Nanobody substitutions against a DUF4828 domain-containing protein from Lactobacillus selangorensis

Target sequence: MGTIFGRHTAKAKRPAQDELAQAYVGIWHFVDGPTNKKHSLQILSNLSIKLDGQVLDGQIIGVTITTLTFLDHYGYQLKINADETGPYEIYDEAEDRSYQILKPPAPKTEPDDSKAAPQ

Starting nanobody, numbered sequentially along the chain: QVQLVETGGGLVQAGGSLRLSCAASGNTSSISVMGWYRQAPGKQRELVAAIFKSGRRLYADSVQGRFTISRDNAKNAVYLQMNSLTPEDTAVYFCNAETRSKNNPGSPNEYWGQGTQVTVSS

All structures and binding effects described here came from computation rather than measurement.

1. For binding to the target, F52→N/P105→I/S107→E was predicted to be severely detrimental relative to the starting nanobody, which served as the first template. In that template, F52 of CDR2 lay against target I65, D83 and E84, while in CDR3 S107 hydrogen-bonded to target K79 and P105 only grazed the surface. The variant could not be placed on the target with confidence, so there were no new contacts to inspect. Trading a broad aromatic ring for a small polar amide may have stripped the cover from target I65, but either CDR3 substitution could also have contributed.

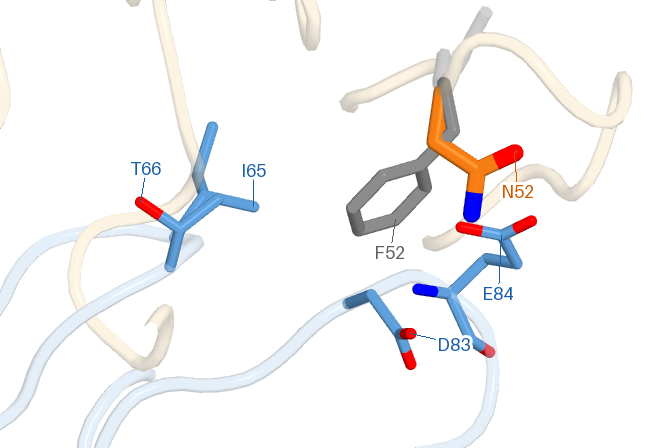
F52→N, laid onto the template's pose near target I65, T66, D83 and E84, with the old side chain in gray, the new one in orange and target residues in blue. The close-ups each come from a single predicted structure, whose polar contacts are dashed; the text goes by what most predictions agree on, which may be fewer bonds.

2. What F52→L/G106→D/E110→L did to predicted binding was weaken it greatly, and again no reliable pose emerged. Leucine kept binder position 52 hydrophobic but lacked the flat face of phenylalanine. In CDR3, G106 had brushed target T67, K79 and N81, and E110 had rested on target T64. Aspartate added a charge and restricted a flexible point in the loop, while leucine at 110 removed a charge. These effects could not be separated, and the template stayed as it was.

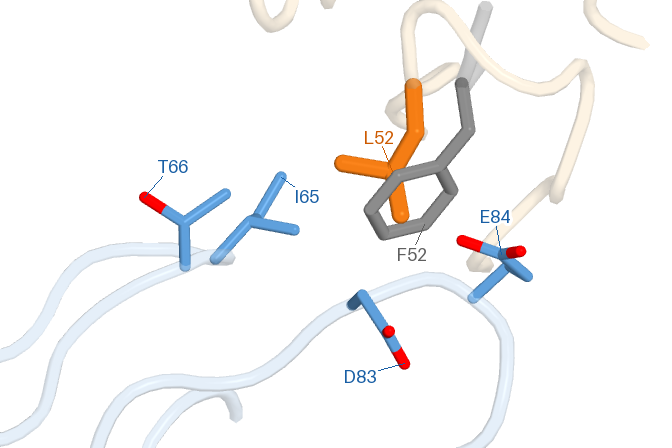
F52→L shown with target I65, T66, D83 and E84.

3. With the template as the baseline, F52→K/R57→M sharply lowered the computed affinity for the target. Lysine might seem a natural partner for target D83 and E84, but the modelling found no convincing complex. Binder R57, in CDR2, had made only glancing contact with A117 and Q119 in the target's tail, so the loss of F52 was the likelier cause. I would infer that a nearby positive charge was a poor replacement for a ring against target I65.

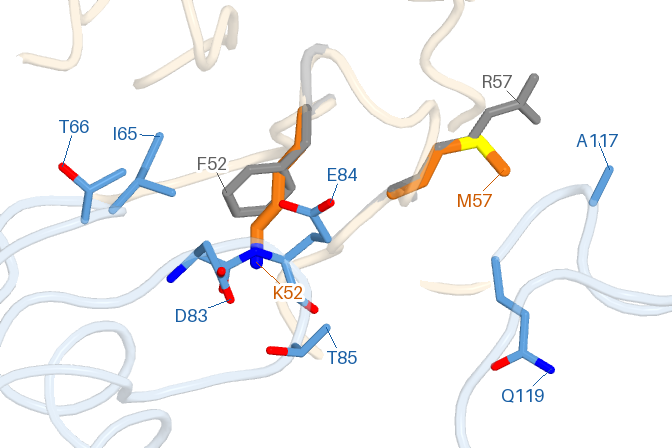
F52→K/R57→M, laid onto the template's pose, with target I65, D83, E84, A117 and Q119 among the residues drawn.

4. One would have expected the F52→Y/E110→Y variant, compared with the template, to bind the target far more weakly. It too lacked a dependable pose, although the ring at binder position 52 survived. The added hydroxyl may have found no room among target I65, D83 and E84, or a bulky tyrosine may have fitted badly where binder E110 had met target T64. With both changed together, this was no clean test of tyrosine at either position.

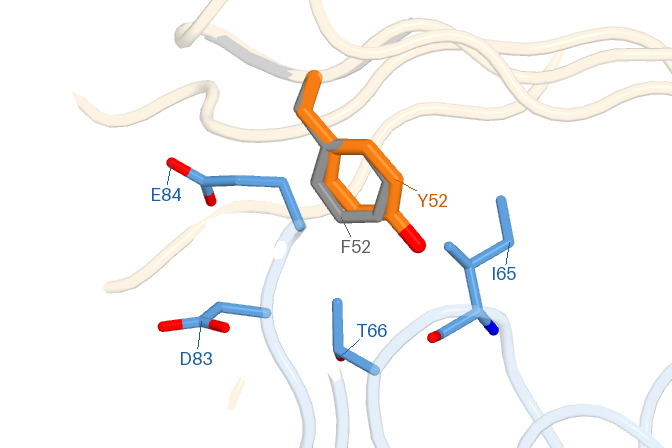
F52→Y, laid onto the template's pose beside target I65, T66, D83 and E84.

5. For the R56→K/N103→S variant, predicted affinity for the target rose relative to the template. In CDR2, K56 did what R56 had done, lying against target E84 and hydrogen-bonding to its backbone, and it kept a positive charge beside that acidic residue. Binder position 103, in CDR3, had no persistent target contact as either asparagine or serine. The contacts therefore did not explain the gain, and neither substitution could claim it alone. Both were carried forward as the new template.

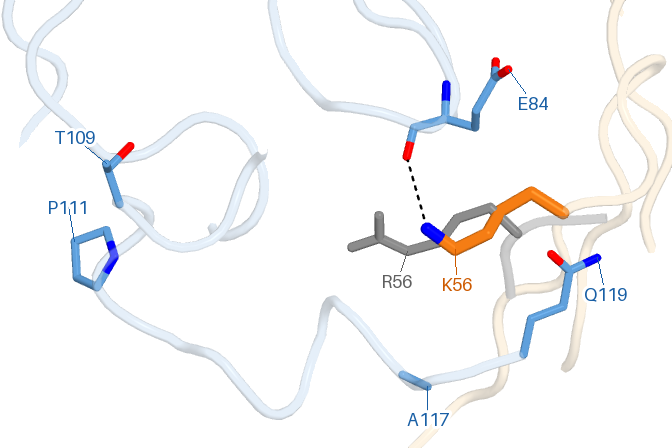
R56→K shown with target E84 and the tail residues T109, P111, A117 and Q119.

6. The predicted verdict on F52→L/N104→D/P108→N was a badly impaired binder. This time there was a pose to examine. Binder L52 still touched target E84 but no longer reached I65 or D83. In CDR3, N108 only skimmed target T67, K79 and N81, where P108 had sat firmly on T67, and the hydrogen bond from binder S107 to target K79 disappeared. Position 104 stayed clear of the target before and after. Packing had thinned in both loops, which plausibly accounted for the loss, and the variant was dropped.

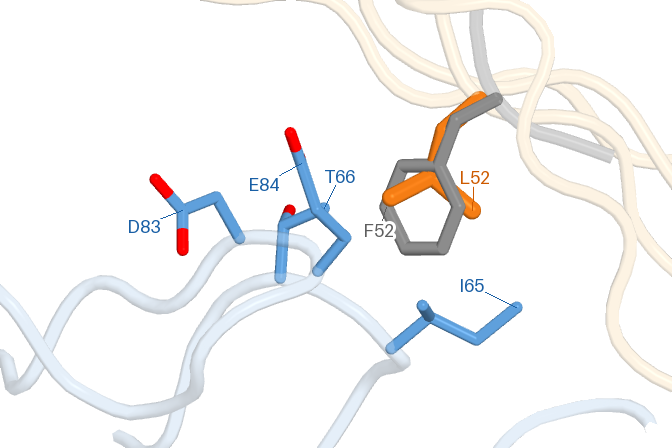
F52→L in this variant, with target I65, T66, D83 and E84 drawn.

7. For binding to the target, Y59→M was computed to be essentially neutral. This CDR2 tyrosine had touched target P118 in the starting complex, but it had no lasting contact in the current template, and methionine made none either. The contact with the target's tail thus looked incidental. The template kept Y59.

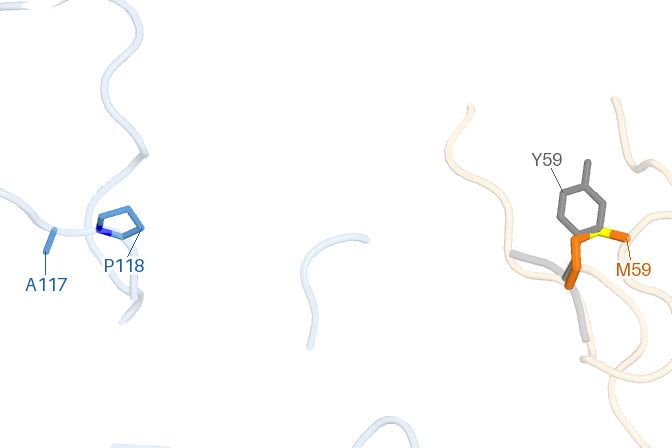
Y59→M shown with target A117 and P118.

8. What L58→G did to binding, in the prediction, was weaken it drastically. Neither leucine nor glycine at this CDR2 position held a steady contact with the target, yet the nanobody shifted its pose. No lost contact at position 58 explained the result. Glycine removes the side chain and frees the backbone, so it may have loosened the strand following the loop that presents binder F52 and K56. L58 was retained.

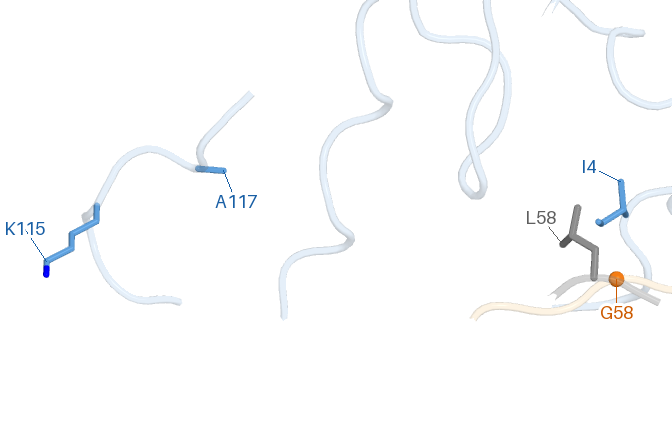
L58→G shown with target I4, K115 and A117.

9. Taking the template as the baseline, S32→Q/R57→Y/E98→Q lowered the modelled affinity steeply and left no trustworthy pose. Binder S32, in CDR1, had only grazed target T66, and R57 had no regular contact. Binder E98 in CDR3, by contrast, had nestled against target I65 and T66, hydrogen-bonding to their backbone and to the side chains of T64 and T66. A carboxylate suits such a cluster of backbone NH and hydroxyl donors, whereas glutamine loses the charge and turns an acceptor into a donor. That made E98→Q the chief suspect, although it was not tested alone.

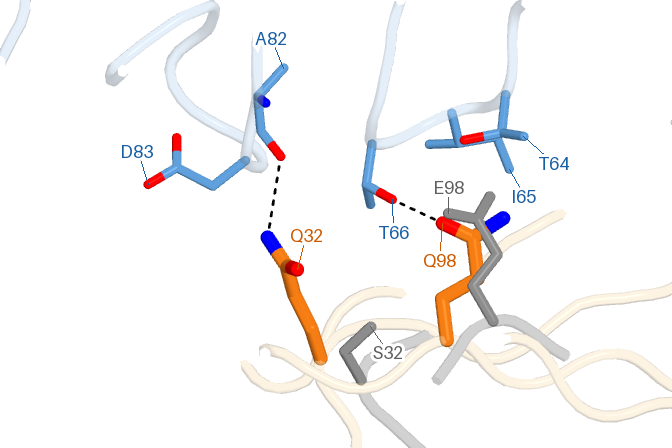
E98→Q and S32→Q shown with target T64, I65, T66, A82 and D83.

10. The F52→W variant would have been expected to bind the target about as tightly as the template. Tryptophan preserved the packing against target I65, D83 and E84 and extended it to T66, without a clear benefit. This was the only substitution at binder position 52 made on its own, and it showed that a larger ring could be accommodated. A broad aromatic face seemed to suit the site, with the tyrosine of trial 4 still unresolved. The template kept F52.

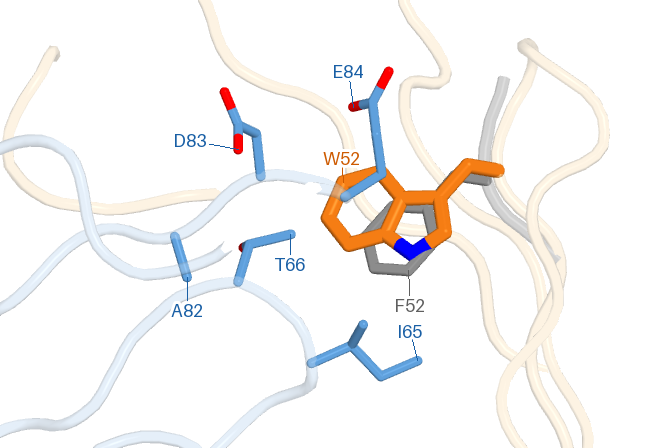
F52→W shown with target I65, T66, A82, D83 and E84.

11. For the S32→Q/K102→R/G106→S variant, computed affinity rose above that of the template. Where binder G106 had merely skirted the target, S106 lay against target Y91, hydrogen-bonded to E89 and S98, and made a backbone hydrogen bond to N81. A small hydroxyl side chain suited this largely polar strand surface. Binder Q32 lost the faint contact with target T66, and position 102 in CDR3 had no consistent contact as lysine or arginine. S106 was the visible candidate for the gain, though it was not isolated. All three substitutions entered the template, which also made S32→Q an unlikely sole cause of the loss in trial 9.

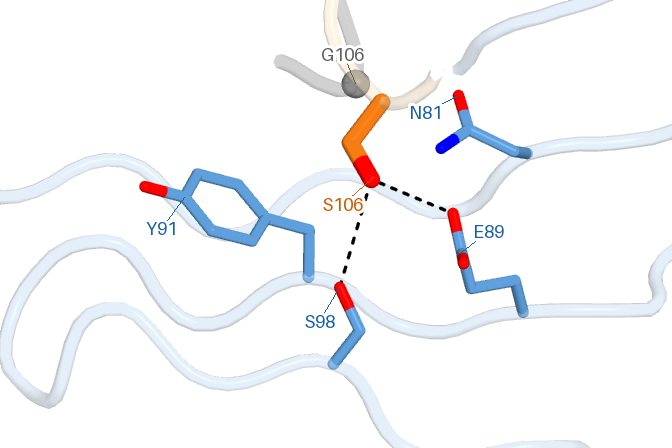
G106→S shown with target N81, E89, Y91 and S98.

12. On S106→A/S107→Y, the computed verdict was a roughly equivalent binder. Alanine at binder position 106 stayed against target Y91 but gave up the hydrogen bonds to N81, E89 and S98. Binder Y107 exchanged serine's hydrogen bond to target K79 for packing on K79 and Y91 and hydrogen bonds to Y91 and E93. Framework Q44 also lost touch with target P15. Gains and losses may have cancelled, or the hydrogen bonds of S106 may have mattered less than they appeared to. Neither substitution was kept.

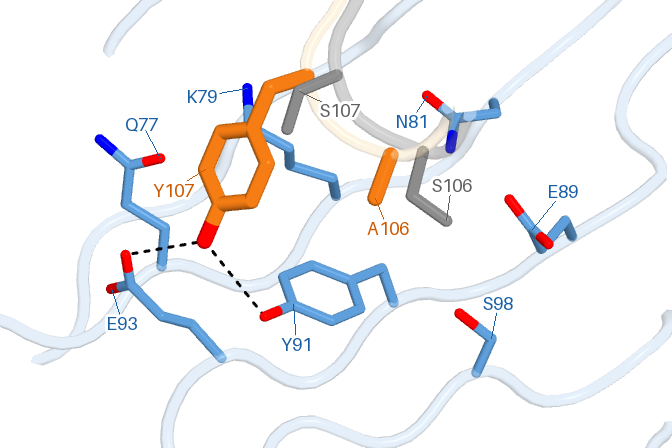
S106→A/S107→Y shown with target K79, N81, E89, Y91, E93 and S98.

13. For binding to the target, P108→H was predicted to be beneficial. Proline had simply rested on target T67, whereas histidine kept that contact, added packing on T64 and hydrogen-bonded to T64 and T66. An imidazole offers both a flat ring and polar nitrogens, a good match for threonines with their methyl and hydroxyl groups. Asparagine in trial 6, in a different background, had not engaged them this way. The pose also shifted: binder V33 reached target T66, and binder P105 settled on Y91 and took over the backbone hydrogen bond to N81, while S106 lost its hydrogen bonds to N81, E89 and S98. The gain belonged to this one substitution, though it may have come partly through the rearrangement. H108 joined the template.

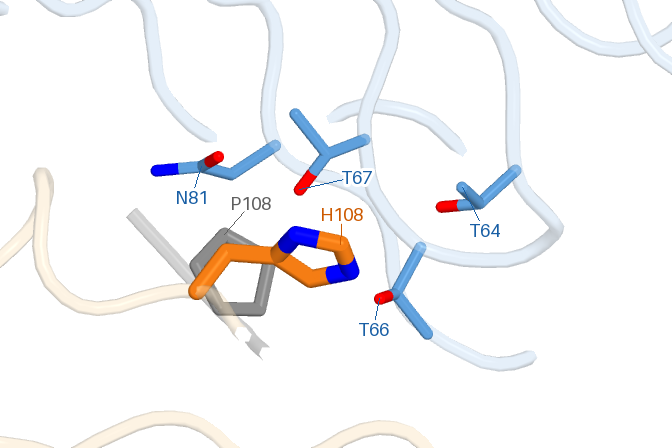
P108→H shown with target T64, T66, T67 and N81.

14. What R57→P did to predicted binding was leave it much as it was. Neither residue engaged the target, and CDR2 apparently tolerated both the lost charge and the constrained backbone. This supported the view that the substitutions at binder position 57 were not the main trouble in trials 3 and 9. The template kept R57.

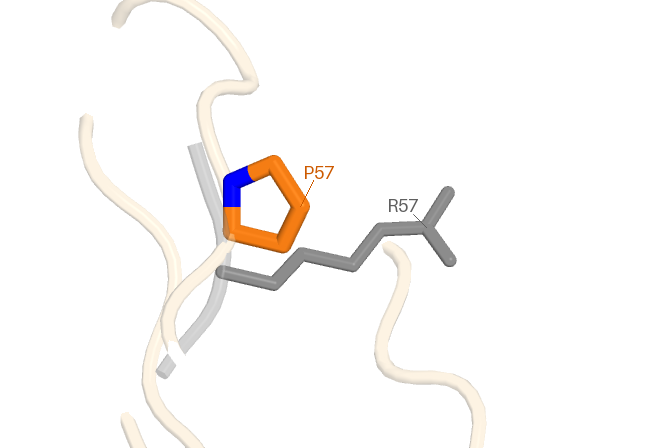
Close-up of R57→P, with no target residue near enough to be drawn.

15. Against the template as the baseline, R100→Q kept the modelled affinity about level. Binder R100, in CDR3, had lain along target N81 and hydrogen-bonded to T67, N81, Y88 and the backbone of T66. The shorter glutamine only brushed N81 and Y88. The pose moved and binder V33 lost target T66, but binder R102 now formed a salt bridge with target D83 and both packed against and hydrogen-bonded to Y88. One arginine seemed to compensate for the other, so the level result did not prove that the contacts of R100 were worthless. The substitution was not adopted.

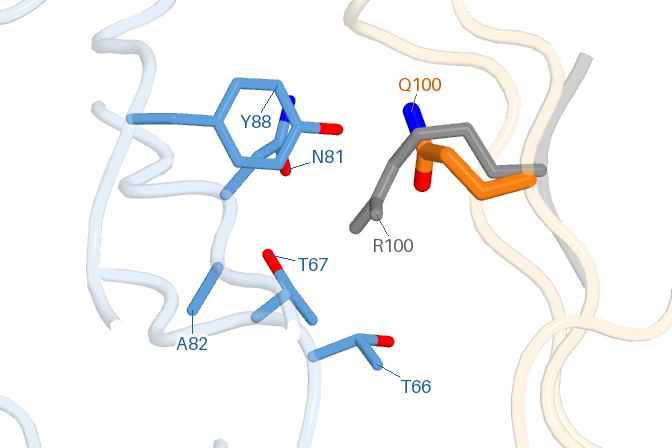
R100→Q shown with target T66, T67, N81, A82 and Y88.

16. One would have expected the S30→H/L58→K/T99→S variant to bind about as tightly as the template. Binder positions 30 in CDR1 and 99 in CDR3 had no stable target contact before or after, and K58 lost the slight touch that L58 now made on target I65. Elsewhere, binder R100 gained packing on target T66, and R102 formed a salt bridge with D83 and leaned on Y88, with no clear net benefit. Tolerance of lysine at 58 suggested that trial 8 had reflected something particular to glycine more than a need for leucine. The template was unchanged.

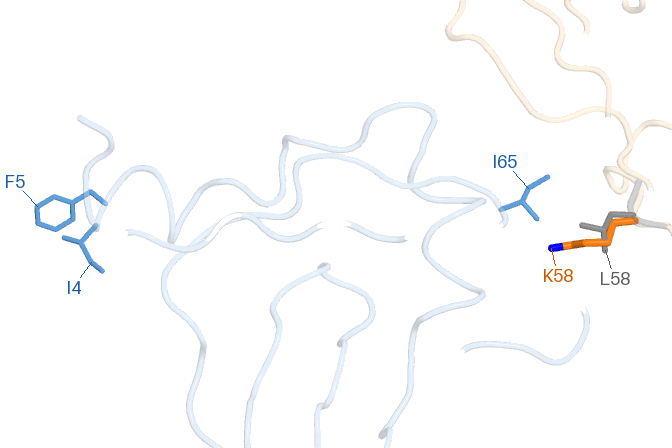
L58→K shown with target I4, F5 and I65.

The best design overall was the template from trial 13, carrying S32→Q/R56→K/K102→R/N103→S/G106→S/P108→H. It was predicted to bind far better than the starting nanobody, with a confidently modelled interface.

Final sequence: QVQLVETGGGLVQAGGSLRLSCAASGNTSSIQVMGWYRQAPGKQRELVAAIFKSGKRLYADSVQGRFTISRDNAKNAVYLQMNSLTPEDTAVYFCNAETRSRSNPSSHNEYWGQGTQVTVSS

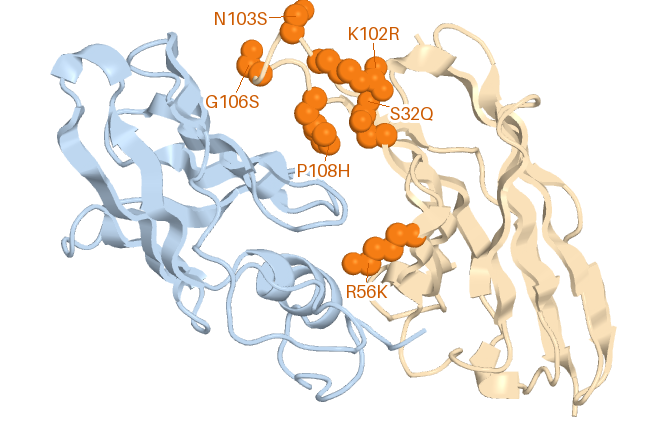
The whole final complex, with the target in pale blue, the binder in pale orange and the side chains that differ from the start as orange spheres.

The predictions favored a binder centred on the target's T64–T67 segment. Target I65 was covered by the hydrophobic binder residues V33 and L47 and by an aromatic ring at 52, where phenylalanine and tryptophan served about equally. The threonines and adjoining backbone were best met by a carboxylate at binder position 98 and a histidine at 108, with E110 resting on target T64. On one flank, binder S54 and K56 supplied hydrogen bonds to target E84. On the other, binder R100 reached target N81 and Y88, and the compact P105 and S106 lay against target Y91, in a region that accepted several arrangements of hydrogen bonds.

The predictions argued against glycine at binder position 58 and, less firmly because the substitutions came in groups, against non-aromatic residues at 52, loss of the charge at 98 and replacement of E110 with leucine or tyrosine. Binder positions 30, 57, 59 and 99 tolerated change but offered no clear gain, and extra contacts did not by themselves guarantee tighter predicted binding.